# Mutating a minibinder against a pyridoxamine 5'-phosphate oxidase family protein

The target is a pyridoxamine 5'-phosphate oxidase family protein from Pseudomonadota.

Target sequence: MLTQDMKDTLHKQRLGFVATVSETGEPNLSPKGTFVVVDDRTLAFGDIRSPGTIANLCHSPAVEVNFVDPLRRKGFRARGTATIHARDSDIYRLHRARFDRWGTMANRIEHIVLIDVLYAKSLSTPAYDDGAREDDLRAQWSATLLSD

Starting binder sequence: GKKERMKEEILKLMEKLAEEEEDEDILEFLFVVYDLLKSAVEGDEEAAIFFKINRKMLTPDQKKRVDDLVRRVFGS

Every structure and every change in binding described here comes from prediction, with nothing measured in an experiment.

## Round 1: E24Y

Binder E24, at the start of helix 2, rests against the target's S50 and P51. With tyrosine in its place, the modelled interface is about the same, and E24 stays.

The tyrosine lies against target R49 and P51 and hydrogen-bonds to R49, while binder D25 loses its hydrogen bond to target S30. The gains and losses may simply cancel.

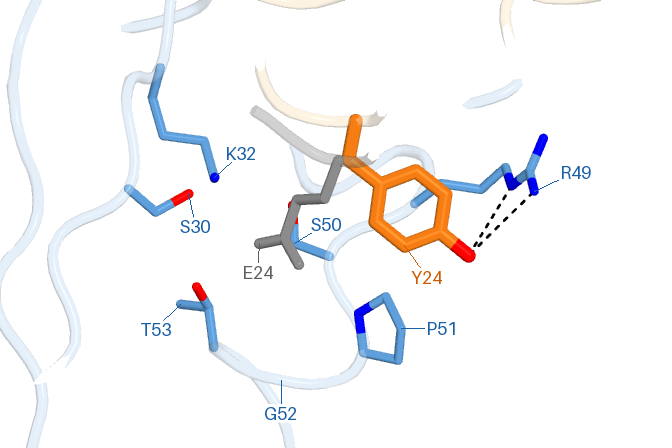
E24Y near target S30, R49, S50 and P51, with the old side chain in gray, the new one in orange and target residues in blue. Dashes in these pictures mark polar contacts in a single prediction; some don't hold up in repeat predictions, and the text doesn't count them.

## Round 2: D44N

In the loop before binder helix 3, D44 forms a salt bridge with target R14. Changing it to asparagine improves the modelled interface, and this becomes the best design so far.

N44 has a similar shape but no charge, and makes no lasting contact with the target. Elsewhere, binder L11 meets target W102 while some other contacts lapse. The contacts do not explain the gain, but the salt bridge is evidently dispensable.

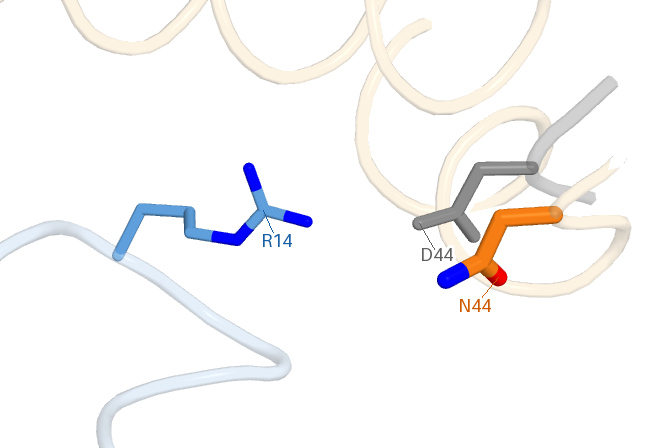
D44N beside target R14.

## Round 3: E21F

Binder E21, in the loop after helix 1, hydrogen-bonds through its backbone to target R49. When it becomes phenylalanine, the modelled interface deteriorates sharply, and the mutation is dropped.

F21 only grazes R49, the hydrogen bond is gone, and binder E15 no longer nestles against target T104 and M105. The bulky ring may disturb the loop and the helix before it, which would explain how a side-chain change breaks a backbone contact.

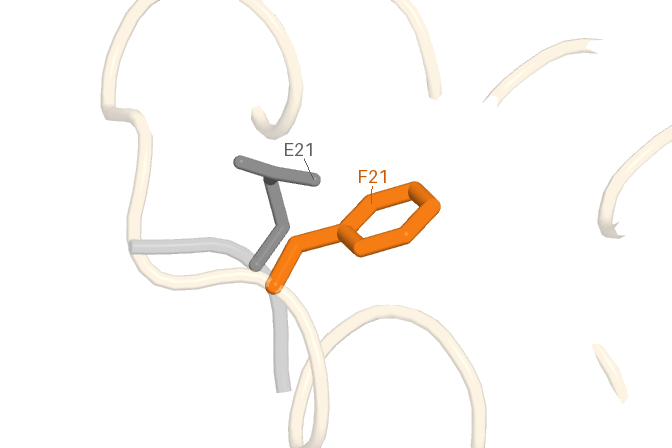
E21F, with no target residue close enough to be drawn.

## Round 4: A18E and V32N

Binder A18 in helix 1 touches target R108, and its backbone bonds to target R49. Binder V32 in helix 2 sits against target R14 and L15. The modelled interface deteriorates with this pair, so neither is kept.

E18 gains salt bridges to target R49 and R108. N32 still touches L15, but binder positions 32, 35 and 36 lose contacts with R14. Those losses, or a polar amide against leucine, may outweigh the new bridges, though either mutation could be responsible.

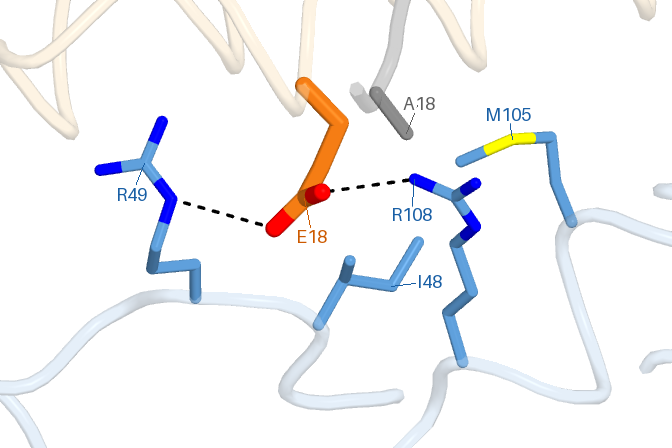
A18E among target I48, R49, M105 and R108.

## Round 5: F31Y and K56A

In binder helix 2, F31 lies against target I48 and M105. In helix 3, K56 hydrogen-bonds to the backbone of target L145 and S147. Together the mutations improve the modelled interface, and both join D44N in the best design so far.

Y31 keeps the old ring's partners, adds target T34 and W102, and hydrogen-bonds to the backbone of M105, while its own backbone bonds to W102. A56 has no stable target contact. The better-seated ring is a tempting explanation, but removing the flexible, charged lysine could matter as much.

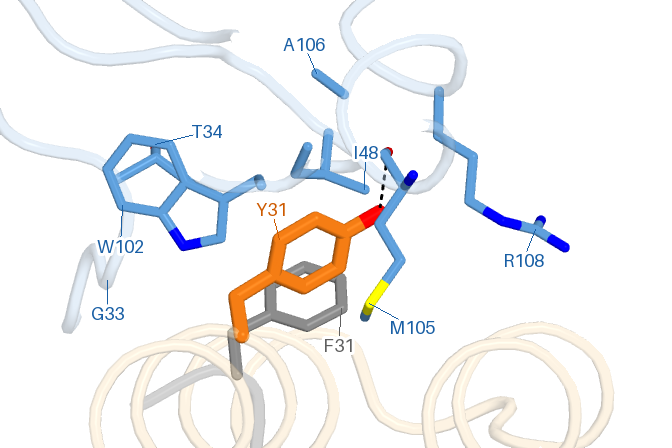
F31Y among target T34, I48, W102 and M105.

## Round 6: Y31F and Y34H

Binder Y31, with its hydrogen bond to target M105, returns to phenylalanine. Y34, a helical turn away and touching target W102 and M105, becomes histidine. The modelled interface holds steady, and both tyrosines stay.

F31 loses the bond to M105 but retains the ring contacts, and H34 adds a hydrogen bond to the backbone of target R101. The hydroxyl at position 31 therefore looks inessential, unless histidine is compensating for it.

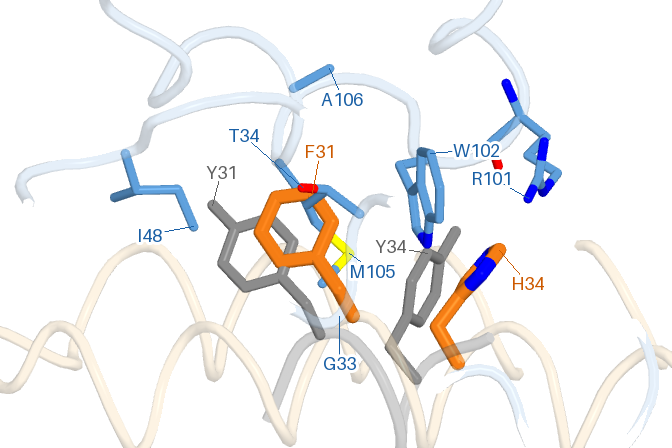
Y31F and Y34H near target I48, R101, W102 and M105.

## Round 7: M14V and D25F

Binder M14 in helix 1 contacts target M105, and binder D25 in helix 2 contacts target P31. Mutating both makes the modelled interface deteriorate, and the pair is discarded.

Each new residue keeps its partner, but binder L11, L27 and F29 lose contact with target M105, R49 and P31, respectively. Valine's poorer fit in helices or phenylalanine's bulk might shift the binder; this round cannot separate them.

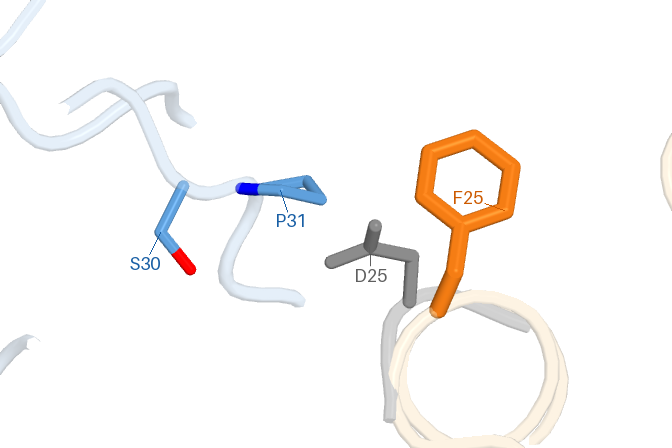
D25F beside target S30 and P31.

## Round 8: V32A and K52V

Binder V32 now touches target L15 and G33, while K52 in binder helix 3 leans on target L146 and bonds to its backbone. With smaller residues at both sites, the modelled interface changes little, and neither is adopted.

A32 still reaches L15, and V52 still reaches L146. Nonpolar contact may be enough at both positions, which would also fit the poorer result with asparagine in round 4.

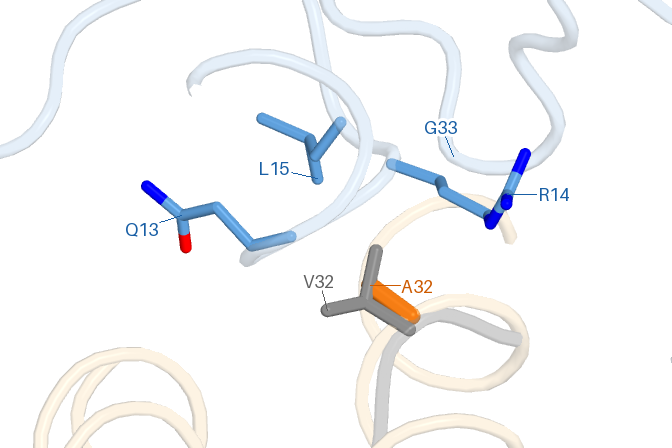
V32A near target Q13, R14, L15 and G33.

## Round 9: L11M

L11, in binder helix 1, rests on target M105. Methionine leaves the modelled interface essentially unchanged, so leucine remains.

M11 gives up that contact and only brushes target T104. Losing the contact at no clear cost suggests that this position contributes little.

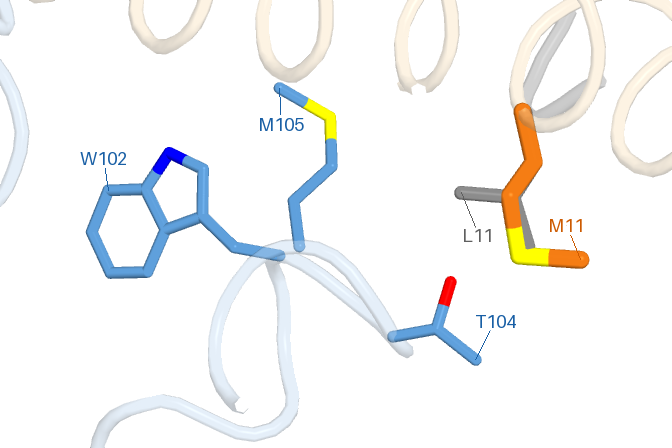
L11M near target W102, T104 and M105.

## Round 10: F29Y and L36Q

Both sites lie in binder helix 2, where F29 touches target L15 and P31 and L36 touches target R14. The modelled interface improves, and both mutations enter the best design so far.

Y29 keeps the same partners, while Q36 only skims target K12 and Q13. Binder N54 gains a hydrogen bond to Q13 as binder S39 loses its bond to R14. Glutamine may suit these polar neighbours better than leucine does, but neither mutation is tested alone.

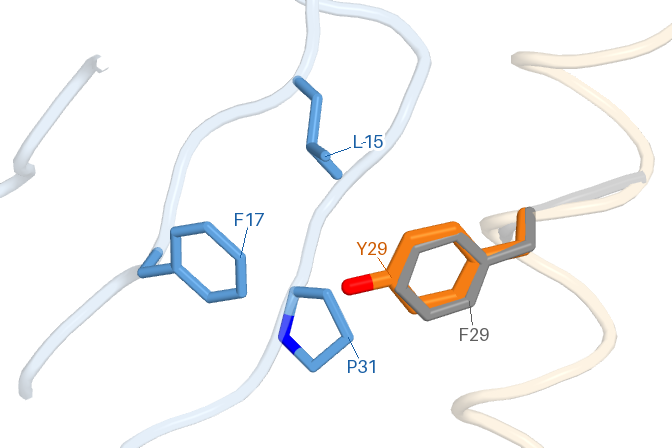
F29Y beside target L15, F17 and P31.

## Round 11: E21A and F50Y

Binder E21 has its backbone bond to target R49, and F50 in binder helix 3 sits among target K12, Q13, P70 and L71. The pair makes no appreciable difference to the modelled interface and is not carried forward.

A21 preserves the backbone bond, so glutamate's side chain seems unnecessary for it. Y50 occupies much the same patch and hydrogen-bonds to target D69, with no evident net benefit.

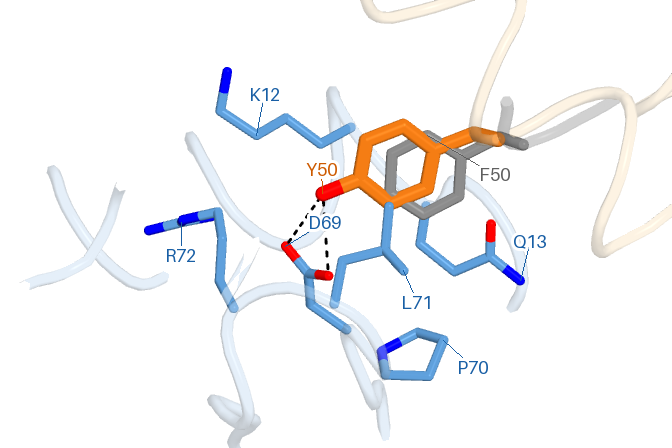
F50Y among target K12, Q13, D69, P70 and L71.

## Round 12: E21L and Y34D

Leucine replaces binder E21, the loop partner of target R49, and aspartate replaces binder Y34, which covers target W102 and M105. Here the modelled interface deteriorates, and both are rejected.

The same contacts persist, so they do not explain the decline. A short, charged aspartate is plausibly a poor cover for nonpolar side chains. Leucine may also burden the loop, as phenylalanine seems to.

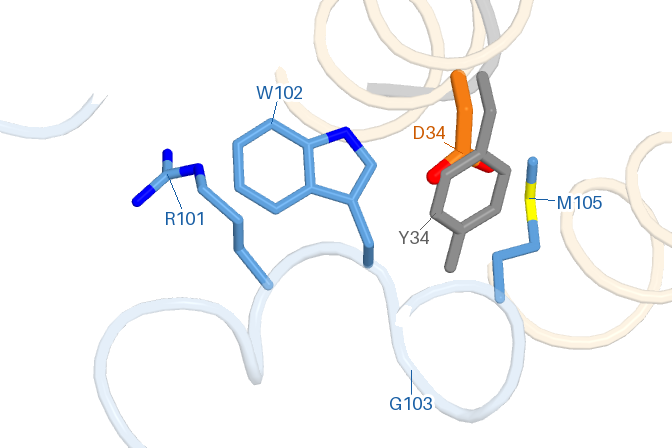
Y34D near target R101, W102, G103 and M105.

## Round 13: Y34M and F50E

This round replaces the binder rings Y34, against target W102 and M105, and F50, against target K12, Q13, P70 and L71. Without them the modelled interface deteriorates, so both rings stay.

M34 keeps the tyrosine's partners. E50 touches L71 and hydrogen-bonds to Q13, but brings a negative charge close to target D69. Repulsion is a likely cause, although losing the ring at position 34 may contribute.

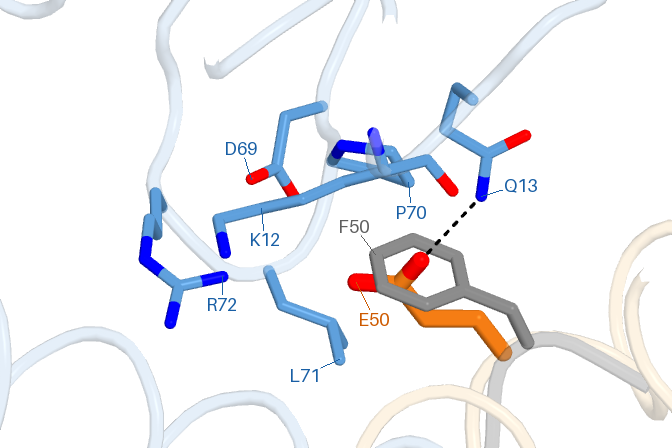
F50E among target Q13, D69, P70 and L71.

## Round 14: D23Q and Q36W

Binder D23, in the loop before helix 2, makes only glancing contact with target R49, as binder Q36 does with target K12 and Q13. A large deterioration of the modelled interface follows these mutations, and neither is retained.

The backbone of Q23 bonds to R49, and W36 presses against target Q13, R14 and L15. Meanwhile, binder D25 and E28 lose target P31, and E28 loses its hydrogen bond to target G33. Tryptophan may lever helix 2 out of place, though D23Q cannot be ruled out.

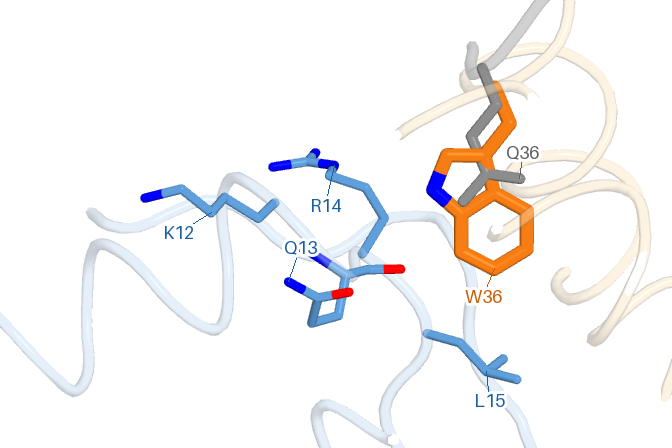
Q36W beside target K12, Q13, R14 and L15.

## Round 15: E28R

Binder E28, in helix 2, lies along target P31 and K32 and hydrogen-bonds to the backbone of target G33. On reversing its charge, the modelled interface deteriorates severely, and glutamate stays.

R28 touches target L15 and P31 but loses K32 and the G33 bond, and binder L11, M14 and E21 also lose contacts. A carboxylate can accept a hydrogen bond from a backbone NH, which arginine's side chain cannot. That difference, along with a longer, positive side chain near K32, probably unsettles the fit.

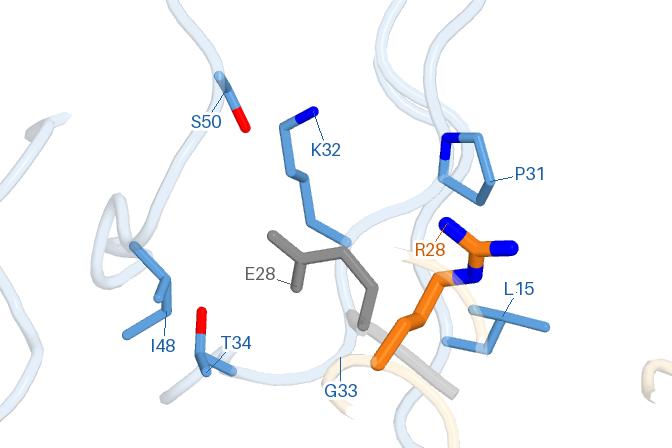
E28R among target L15, P31, K32 and G33.

## Round 16: F50L

Binder F50, which spans target K12, Q13, P70 and L71, becomes leucine. The modelled interface is much as before, and the best design so far keeps F50.

L50 retains the nonpolar partners, P70 and L71. Together with the tyrosine and glutamate results, this suggests that hydrophobic contact matters more here than an aromatic ring.

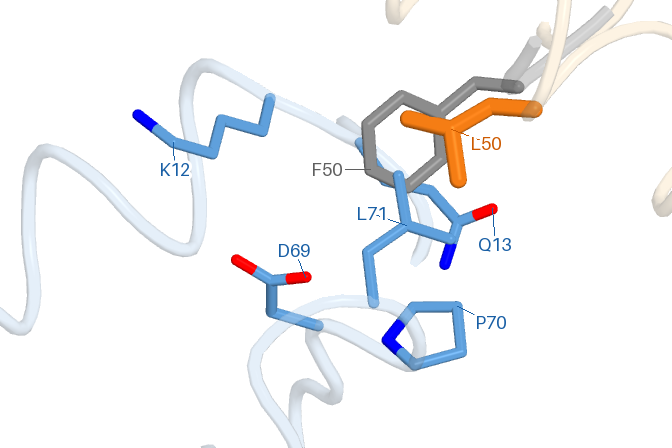
F50L near target K12, Q13, P70 and L71.

## Round 17: E24S and K52R

Binder E24 now only skirts target R49, S50 and P51, while binder K52 rests on target L146. No clear change in the modelled interface results, and the pair is set aside.

S24 hydrogen-bonds to the backbone of R49, and R52 stays against L146. As in rounds 1 and 8, these positions appear to accept quite different side chains.

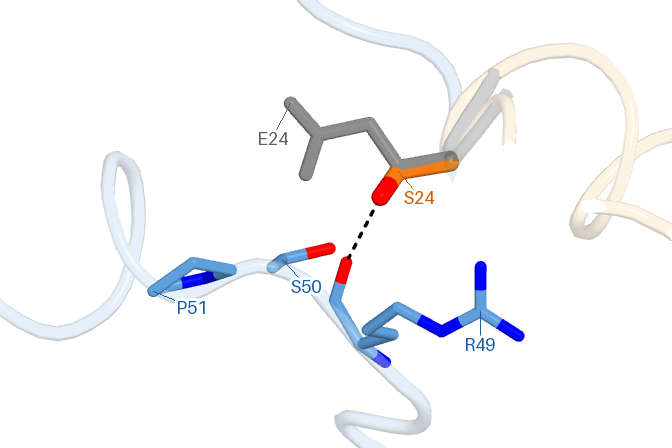
E24S beside target R49, S50 and P51.

## Round 18: E19M and L30F

E19 in binder helix 1 forms a salt bridge with target R108, and L30 in binder helix 2 scarcely reaches target M105. The modelled interface stays about level, so neither mutation is taken up.

M19 lies against R108 without the charge pairing, and F30 remains marginal. This salt bridge, too, seems replaceable.

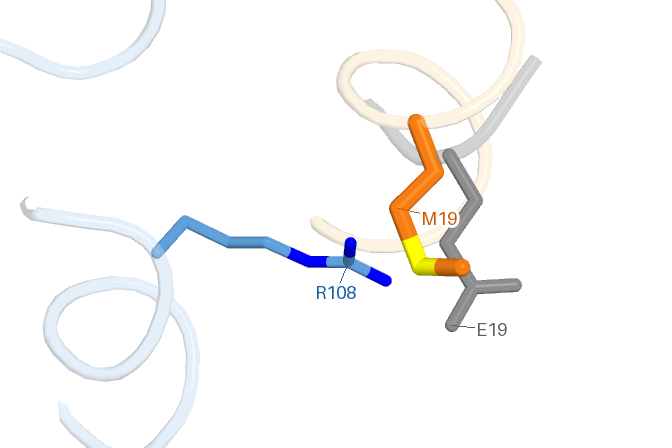
E19M beside target R108.

## The final design

The best design overall comes from round 10 and carries F29Y, F31Y, L36Q, D44N and K56A. Its modelled interface is greatly improved over the start and is predicted with confidence.

Final binder sequence: GKKERMKEEILKLMEKLAEEEEDEDILEYLYVVYDQLKSAVEGNEEAAIFFKINRAMLTPDQKKRVDDLVRRVFGS

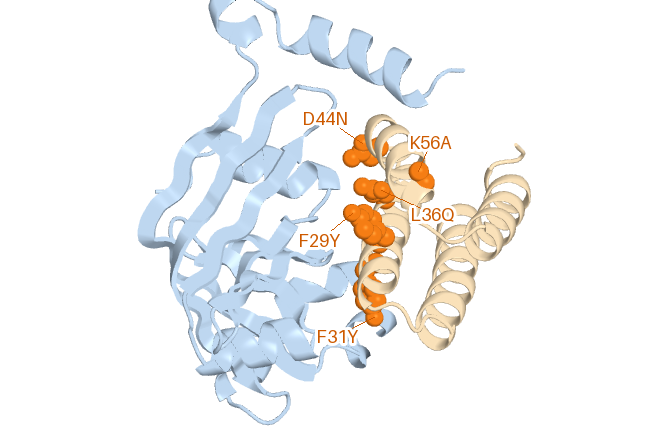
The whole final complex, with the target in pale blue, the binder in pale orange and the side chains that differ from the start as orange spheres.

## What this target wants from a binder

The predictions favor a closely seated helix 2. Glutamate at binder position 28 meets the backbone of target G33, and rings at 31 and 34 cover target W102 and M105, with 31 also reaching target I48. Position 32 appears to suit a small nonpolar residue against target L15. Tyrosine at 29 and glutamine at 36 are favored as a pair, as are tyrosine at 31 and alanine at 56.

On helix 3, the predictions favor a hydrophobic residue at 50 against target P70 and L71. Binder E46 forms salt bridges with target K12, R72 and R138, and binder I49 and I53 touch target leucines, though these positions are untested. In the binder's loops, asparagine is preferred to aspartate at 44, and glutamate or alanine at 21 maintains the backbone bond to target R49. Positions 11, 19, 24, 30 and 52 tolerate the substitutions tried.

The clearest things to avoid are arginine at 28 and phenylalanine at 21. Paired mutations also argue, less firmly, against acids at 34 or 50, asparagine at 32 and tryptophan at 36. Overall, the predictions favor side chains that preserve the fit of the whole interface, since a new hydrogen bond or salt bridge often brings no net gain.